# Mutations in an antibody Fv modelled against a bacterial TGS domain-containing protein

The binder, an antibody Fv, covers a surface of strands and adjoining loops on a bacterial TGS domain-containing protein, where nonpolar side chains lie among charged ones. All structures and outcomes here come from computational prediction, and none from an assay.

Target sequence: MTAVSPATGEGLEEVRKNLFRLLNVVRVYSKAPGKKPDLAEPFTLRRGSTVMDMAQAVHKDFAQNLKYARIWRPDKFQGQMANREQALEDGDIIELHM

Starting design: VH: QVQLQESGPGLVQPSQSLSITCTVSGFSLAFANVHWVRQSPGKGLEWLGVIFSSGSPKYNAAFISRLSISKDNSKSQVFFKMNSLQTNDTAIYFCVRSIPWEGYFDYWGQGTLVTVSA VL: DVLMTQTPLSLPVSLGDQASISCRSSQTLENDFGENLLEWYLQKPGQSPKLLIYKASNRYSGVPDRFSGSGSGTDFTLKISRVEAADLGVYYCFQTLHPPFTFGGGTKLEIK

In silico complex, binder last:
């Protein structure tokens, strides 16, 4: 367990990072077409999860009727099309299209 | 309210390095990209590079050999460094915000004039 | 690099006139979703550029409706229906589809 300093809060951020790494999960944000992404409520998915896995986590209708997604990943994707099998990384923003 | 403010040296001698700090407020660098743009009489507006919300930079190829952009999210600061300045690098330097899913440049700093003169 | 060509370089007007500014790119600015990643900025004397139009035709928040953008592909136009003193300055087009991102050379809107 990482030591934590209440006075600075420095150890709390490290504890959070270590926890996500140990749990092998990523946080992925949803965005509705024409709307801002919901940065306050990420979907927590297993590392290695795909666009299809996010669609299932969002709603059954997306999983059944997904046509494509747009993906934002700061240094790689700027709203390009992502297929069902596109692997997701922590911080990805995904816009699902039915 | 969103603000960006550049702080730089004003005067630089040829062959020396330029360091500019962009201090931001009203938003988190964890969810925004910060671009650097300069404006000069000879070349107008030029895009120099960006630091993404992730902390990864990308540079205009014309400047990549001498340009470094970094940031410290906890200090709300973006750092611009350019080496080997010459007189034609005299310009107003801006830091500029973009929101990743919008892409456009919505807030600009006031700019800082950098004069390269012997 | 994508070359952005603006015409005219200088546009003298009287207040109340309509103004029209052209921007042409050396490559298409249309992405795979039919969006044209072309923006218009106004820089007033002594100020930083301010966003007017994004994705060729969308007005940014707070921009008066006398500003309108149009065009697609490689040819774009900014129109100002009734020029006011606050509209004077230099207008720039800017593309963000093809890195390095590039600006046009500017069009100065000024009084006759």
């Amino acid at each position: 367990m990482t030591a934590v300093s209440p006075a600075t809060g420095e150890g709390l951020e490290e504890v959070r990072k270590n926890l996500f790494r140990l749990l092998n999960v990523v946080r992925v944000y949803s965005k509705a077409p024409g709307k801002k992404p919901d940065l306050a409520e990420p979907f927590t998915l297993r590392r290695g999860s795909t666009v299809m896995d996010m669609a299932q986590a969002v709603h059954k209708d997306f999983a059944q009727n997904l046509k494509y997604a747009r993906i934002w990943r700061p240094d790689k994707f700027q709203g390009q099309m992502a297929n069902r099998e596109q692997a997701l990384e922590d911080g990805d923003i995904i816009e699902l299209h039915m | 309210q969103v603000q960006l403010q550049e702080s730089g040296p004003g005067l630089v001698q040829p062959s020396q390095s330029l360091s500019i700090t962009c201090t931001v407020s009203g938003f988190s660098l964890a969810f925004a990209n910060v671009h650097w743009v300069r404006q000069s009489p000879g070349k107008g507006l030029e895009w120099l590079g960006v630091i993404f919300s992730s902390g990864s930079p990308k540079y205009n190829a014309a400047f990549i050999s001498r340009l470094s952009i970094s940031k410290d999210n906890s200090k709300s600061q973006v750092f611009f460094k350019m080496n080997s300045l010459q007189t034609n690098d005299t310009a107003i330097y801006f830091c500029v915000r973009s929101i990743p899913w919008e892409g456009y440049f919505d807030y600009w700093g006031q700019g800082t004039l950098v004069t390269v003169s012997a | 690099d994508v070359l952005m060509t603006q015409t005219p370089l200088s546009l003298p007007v009287s207040l109340g006139d309509q103004a029209s500014i052209s921007c042409r790119s050396s490559q298409t600015l249309e992405n795979d979703f039919g969006e044209n990643l072309l923006e218009w900025y106004l820089q007033k004397p002594g100020q930083s550029p301010k966003l007017l139009i994004y994705k060729a035709s969308n007005r940014y928040s707070g921009v008066p409706d006398r500003f309108s953008g149009s065009g697609s592909g490689t040819d774009f136009t900014l129109k100002i229906s009734r020029v006011e003193a606050a509209d004077l300055g230099v207008y720039y087009c800017f593309q963000t589809l093809h890195p390095p991102f590039t600006f046009g050379g500017g069009t100065k809107l000024e009084i006759k």

Numbering is sequential along each chain, not by an antibody scheme. Binder residues are marked heavy or light, and all others belong to the target.

Initially, heavy Trp101 in CDR-H3 rests against Pro37, Leu39, Trp72 and Ile93. In CDR-H2, heavy Phe52 and heavy Ser56 meet Asp75. In CDR-L1, light Phe33 covers the area around Arg70, with which light Glu35 forms a salt bridge.

## Heavy Ser54Thr, heavy Ser56Gly and light Phe33Leu

This candidate replaces heavy Ser54, which grazes Pro74 and Asp75, heavy Ser56, which hydrogen-bonds to Asp75, and light Phe33, which lies against Tyr68, Arg70, Gln80 and Met81. The modelled interface deteriorates sharply, and no reliable pose emerges. Glycine removes a hydrogen-bonding hydroxyl and may loosen the loop, but the three effects cannot be separated.

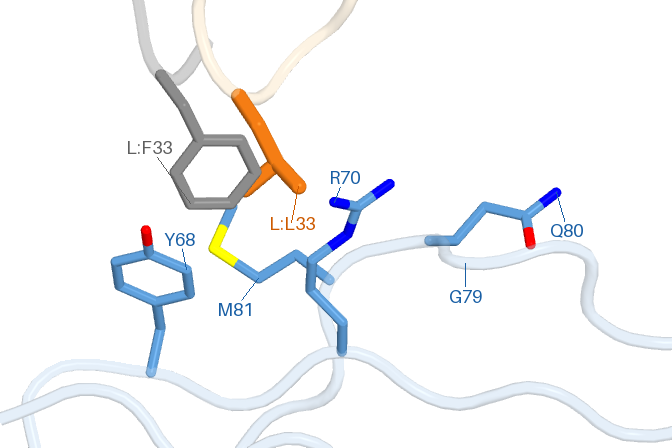
Light Phe33Leu is shown with the old side chain in gray, the new in orange, and target Tyr68, Arg70, Gln80 and Met81 in blue. Dashes in these pictures mark polar contacts in a single prediction; the text follows the consensus of the predictions, so the two can differ.

## Heavy Ser54Asn

Heavy Ser54, only just within reach of Pro74 and Asp75, becomes asparagine. The modelled interface improves, making this candidate the running best. The asparagine packs against Pro74 and hydrogen-bonds to Asp75, probably because its longer side chain reaches the loop more readily in this pose.

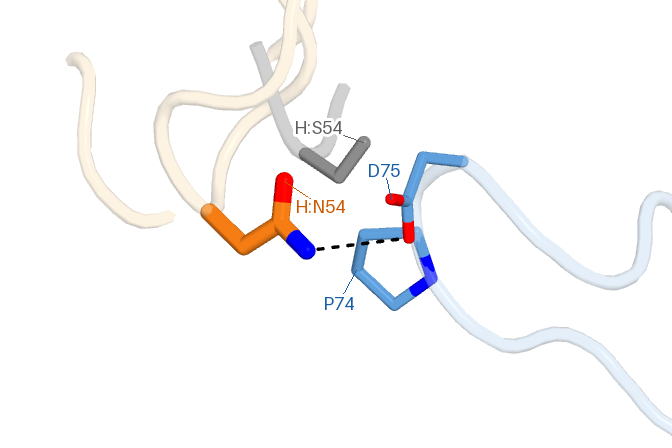
Heavy Ser54Asn is shown beside target Pro74 and Asp75.

## Heavy Asn54Ser, heavy Tyr104Phe and light His98Tyr

Heavy Asn54 engages Pro74 and Asp75, whereas heavy Tyr104 and light His98 have no consistent target partner. With all three mutated, the modelled interface deteriorates. The serine hydrogen-bonds to Asp75 but lacks the packing against Pro74, and neither new aromatic residue settles on the target. The lost packing is a plausible cause, although indirect effects remain possible.

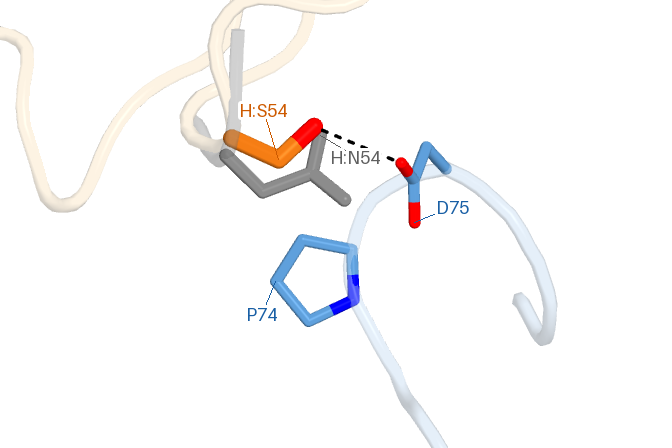
Heavy Asn54Ser appears with target Pro74 and Asp75.

## Light Thr96Ser

Light Thr96, which makes no lasting contact with the target, becomes serine, smaller by a methyl group. The modelled interface is essentially unchanged, and the mutation is not kept. Serine finds no partner either, suggesting that the methyl matters little.

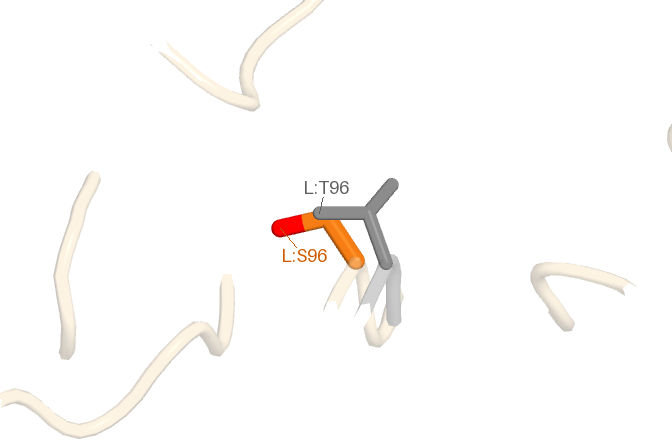
Light Thr96Ser is shown with no target residue near enough to draw.

## Heavy Trp101Phe and light Phe33Val

Heavy Trp101 spans Pro37, Leu39, Trp72 and Ile93, while light Phe33 covers Tyr68, Arg70 and Met81. When both become smaller, the modelled interface deteriorates severely, leaving the binder's placement uncertain. Phenylalanine may be unable to cover the nonpolar patch as tryptophan does, though the short valine could also contribute.

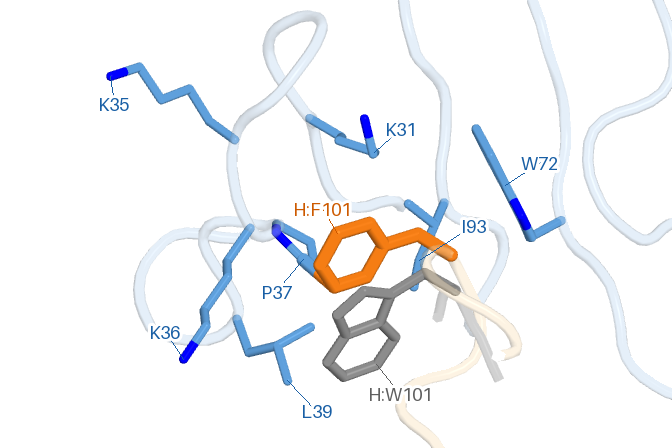
Heavy Trp101Phe is shown among target Lys31, Pro37, Leu39, Trp72 and Ile93.

## Heavy Gly103Asn and light Thr96Ser

Neither heavy Gly103 nor light Thr96 steadily touches the target. Replacing both leaves the modelled interface about level, so the running best stands. The new residues also lack stable contacts. Elsewhere, Asp75 loses its hydrogen bonds with heavy Asn54 and heavy Ser56 but gains a salt bridge with heavy Lys58, changes that may offset each other.

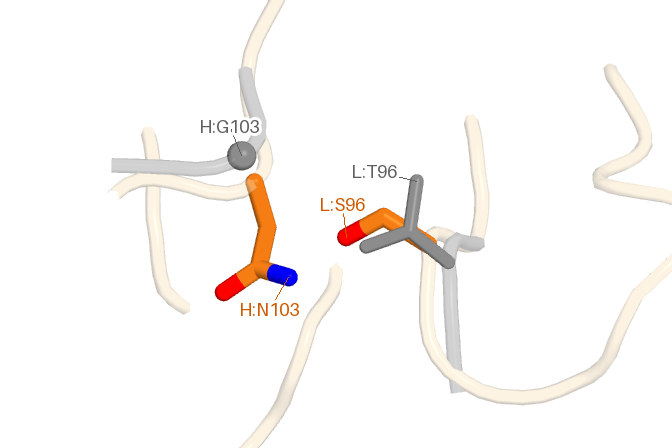
Heavy Gly103Asn and light Thr96Ser appear with no target residue in range.

## Heavy Phe31Gly, heavy Asn54Ser and light Phe33Tyr

Heavy Phe31 in CDR-H1 touches Glu13, heavy Asn54 engages Pro74 and Asp75, and light Phe33 rests on Tyr68, Arg70 and Met81. The modelled interface deteriorates greatly in this candidate, which has no dependable pose. Removing a ring, shortening the asparagine and adding a hydroxyl at a packed site could each be costly, but none is isolated here.

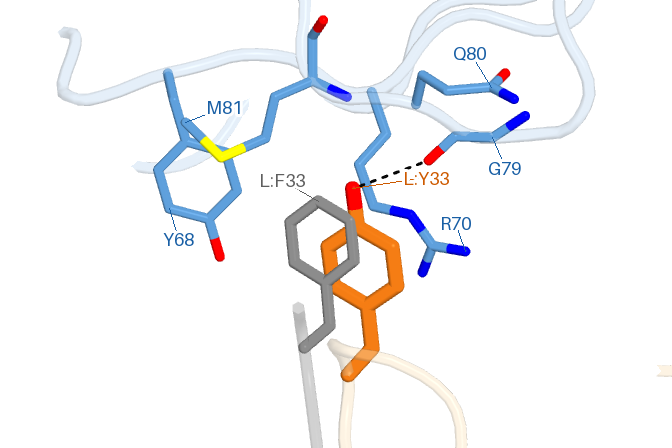
Light Phe33Tyr is shown near target Tyr68, Arg70, Gln80 and Met81.

## Heavy Phe52Ile

Heavy Phe52, lying against Pro74 and Asp75, becomes isoleucine. With this single mutation the modelled interface deteriorates sharply, and the binder cannot be placed with confidence. Both residues are hydrophobic, so the flat shape of the ring probably matters against this target loop.

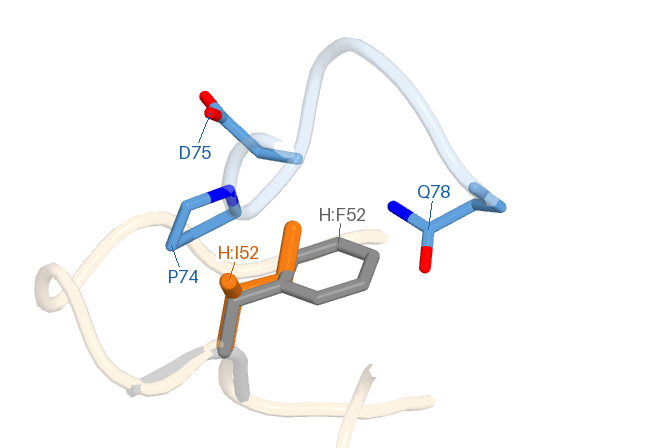
Heavy Phe52Ile is laid onto the earlier design's pose beside target Pro74, Asp75 and Gln78.

## Heavy Phe31Trp and light Phe33Leu

This candidate changes heavy Phe31, which touches Glu13, and light Phe33, which contacts Tyr68, Arg70 and Met81. The modelled interface improves, and both mutations join heavy Asn54 in the running best.

Heavy Trp31 lies against Tyr29 and Leu39, likely better partners for a large ring than a glutamate. Light Leu33 keeps its predecessor's contacts, and light Lys55 comes near the similarly charged Arg70. Leucine is thus tolerated here, suggesting that the first candidate's decline involves its heavy-chain mutations.

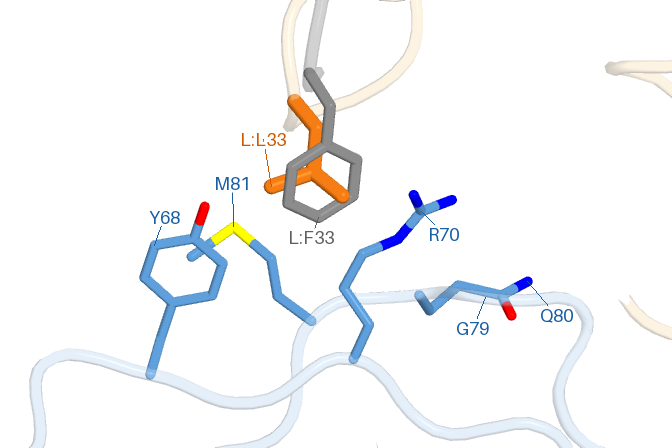
Light Phe33Leu appears with target Tyr68, Arg70, Gln80 and Met81.

## Heavy Trp31Phe

Heavy Trp31, in contact with Tyr29 and Leu39, returns to phenylalanine. The modelled interface deteriorates. The smaller ring retains Leu39 but not Tyr29, and Asp75 exchanges its hydrogen bond with heavy Ser56 for a salt bridge with heavy Lys58. This reversal isolates a benefit of tryptophan, probably its reach across both target residues.

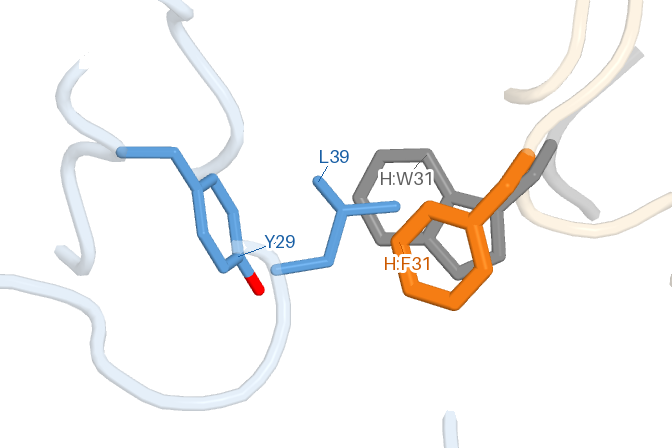
Heavy Trp31Phe is shown beside target Tyr29 and Leu39.

## Heavy Phe52Arg and heavy Trp101Val

Heavy Phe52 meets Pro74 and Asp75, and heavy Trp101 sits among Lys31, Pro37, Leu39, Trp72 and Ile93. After both are replaced, the modelled interface deteriorates severely, with no trustworthy pose. Arginine could in principle pair with Asp75, but any such gain seems outweighed by the removal of two aromatic surfaces.

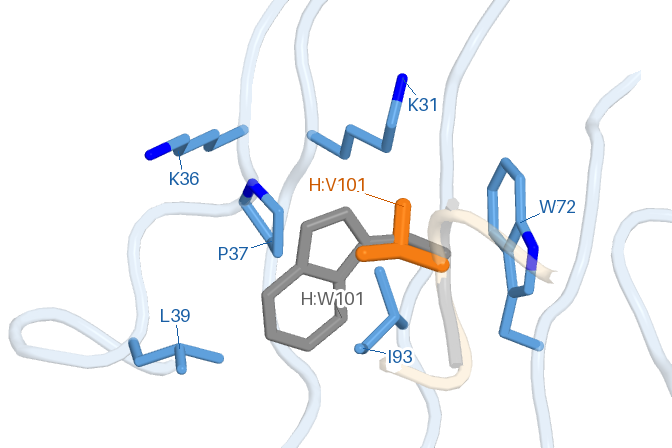
Heavy Trp101Val is overlaid on the earlier design's pose among target Lys31, Pro37, Leu39, Trp72 and Ile93.

## Light Leu33Gly

Light Leu33, which rests on Tyr68, Arg70 and Met81, becomes glycine. The modelled interface deteriorates. Glycine only brushes Arg70 and Met81, and the lost packing apparently matters more than any relief from light Lys55 no longer lying near Arg70.

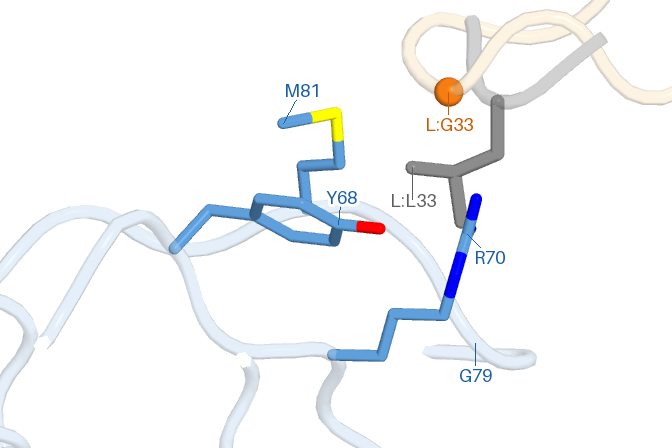
Light Leu33Gly is shown with target Tyr68, Arg70 and Met81.

## Heavy Asn33Phe, heavy Asn54Ser and heavy Gly103Asn

Heavy Asn33 and heavy Gly103 have no regular target partners, while heavy Asn54 now simply rests against Pro74. With these three mutations the modelled interface improves, and all pass into the running best.

The pose shifts. Heavy Phe33 lies against Pro74 and Lys76, heavy Ser54 touches Pro74 and hydrogen-bonds to its backbone, and heavy Asn103 grazes Phe77 and Gln78. Heavy Trp47 and heavy Val50 close in on Phe77, and heavy Trp31 reaches Ile93. In exchange, heavy Phe52 leaves Pro74 and heavy Ser56 leaves Asp75.

The added nonpolar packing may explain the gain, although no single mutation can be credited. Serine, less favorable than asparagine at heavy position 54 earlier, seems compatible with this new pose.

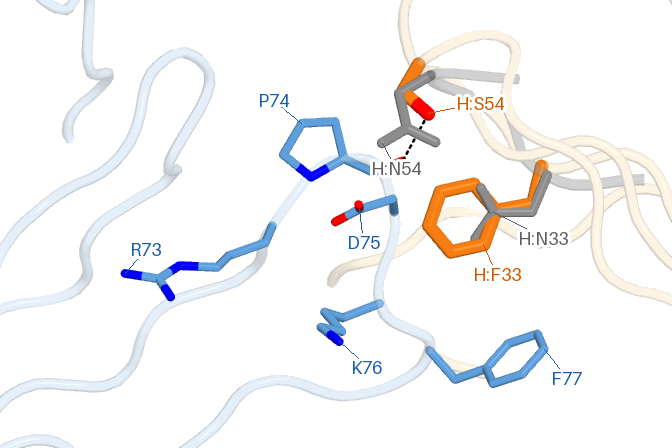
Heavy Asn54Ser and heavy Asn33Phe are shown along the target loop from Arg73 to Phe77.

## Heavy Phe52Tyr, heavy Ser53Asp and heavy Lys58Leu

Heavy Phe52 contacts Asp75, Lys76 and Phe77, heavy Ser53 hydrogen-bonds to the Pro74 backbone, and heavy Lys58 lies along Phe77. Mutating them makes the modelled interface deteriorate greatly, and the pose is unresolved. Aspartate would lack serine's donor hydroxyl and might repel Asp75, but either of the other mutations could also be responsible.

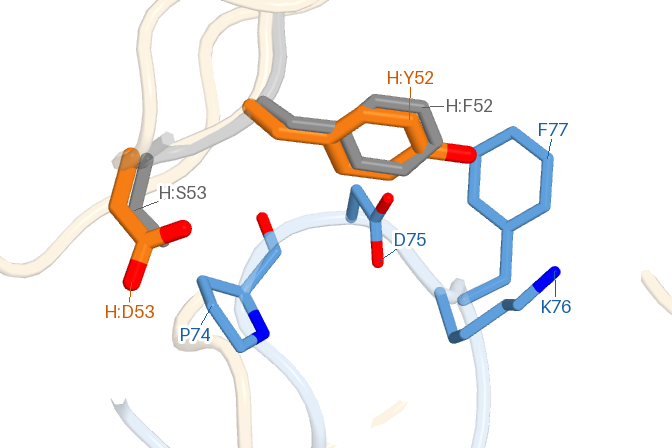
Heavy Phe52Tyr and heavy Ser53Asp are laid onto the earlier design's pose beside target Pro74, Asp75, Lys76 and Phe77.

## Heavy Phe52Tyr and light Pro99Arg

Heavy Phe52 and light Pro99 in CDR-L3 both touch Phe77, with the former also meeting Asp75 and Lys76. In this candidate the modelled interface deteriorates sharply.

The binder shifts, leaving heavy Tyr52 against Pro74 and Asp75 and light Arg99 without a stable partner. Heavy Ser56 regains Asp75 and light Leu33 regains Tyr68, but heavy Trp31 loses Ile93, heavy Phe33 loses Lys76, and heavy Trp47 loses Phe77. Disrupted packing around Phe77 is a likely cause, though each mutation's share is unknown.

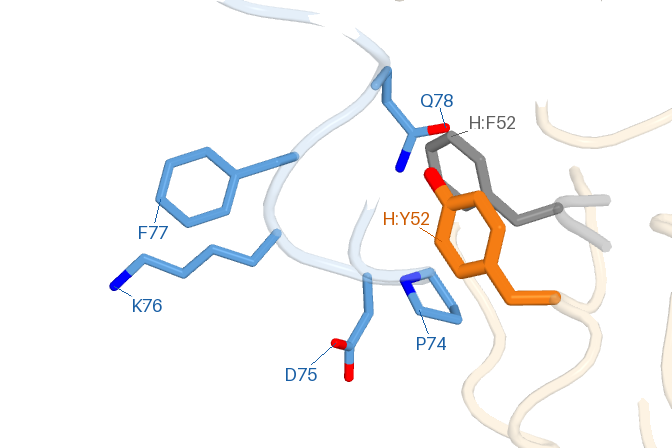
Heavy Phe52Tyr is shown along the target loop from Pro74 to Gln78.

## Heavy Phe31Trp, heavy Asn33Phe, heavy Gly103Asn and light Phe33Leu

The overall best design carries these four mutations, with heavy position 54 back at its original serine. Its modelled interface improves greatly over the start and is predicted with confidence.

Final design: VH: QVQLQESGPGLVQPSQSLSITCTVSGFSLAWAFVHWVRQSPGKGLEWLGVIFSSGSPKYNAAFISRLSISKDNSKSQVFFKMNSLQTNDTAIYFCVRSIPWENYFDYWGQGTLVTVSA VL: DVLMTQTPLSLPVSLGDQASISCRSSQTLENDLGENLLEWYLQKPGQSPKLLIYKASNRYSGVPDRFSGSGSGTDFTLKISRVEAADLGVYYCFQTLHPPFTFGGGTKLEIK

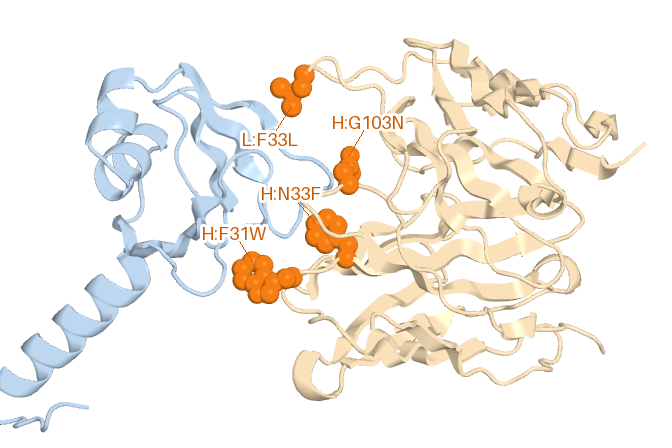
The final complex has the target in pale blue, the binder in pale orange, and side chains that differ from the start as orange spheres.

The predictions favor large aromatic residues on the target's nonpolar patch, with heavy Trp101 against Pro37, Trp72 and Ile93, and heavy Trp31 across Tyr29, Leu39 and Ile93. Along the loop from Pro74 to Phe77, they favor phenylalanine at heavy position 52 and, as part of a combination, at heavy position 33. The small polar heavy Ser53 and heavy Ser54 hydrogen-bond to the Pro74 backbone.

Phe77 is surrounded by heavy Trp47, Val50, Phe52 and Lys58 together with light Pro99 and Phe101. Near Arg70 and Met81, the favored arrangement has a hydrophobic side chain such as leucine at light position 33, beside the salt bridge from light Glu35.

The predictions most directly disfavor a smaller ring at heavy position 31, isoleucine at heavy position 52 and glycine at light position 33. Shrinking heavy Trp101, placing tyrosine at heavy position 52, or adding charge at heavy positions 52 and 53 or light position 99 also appears unfavorable, though that evidence comes only from combined mutations.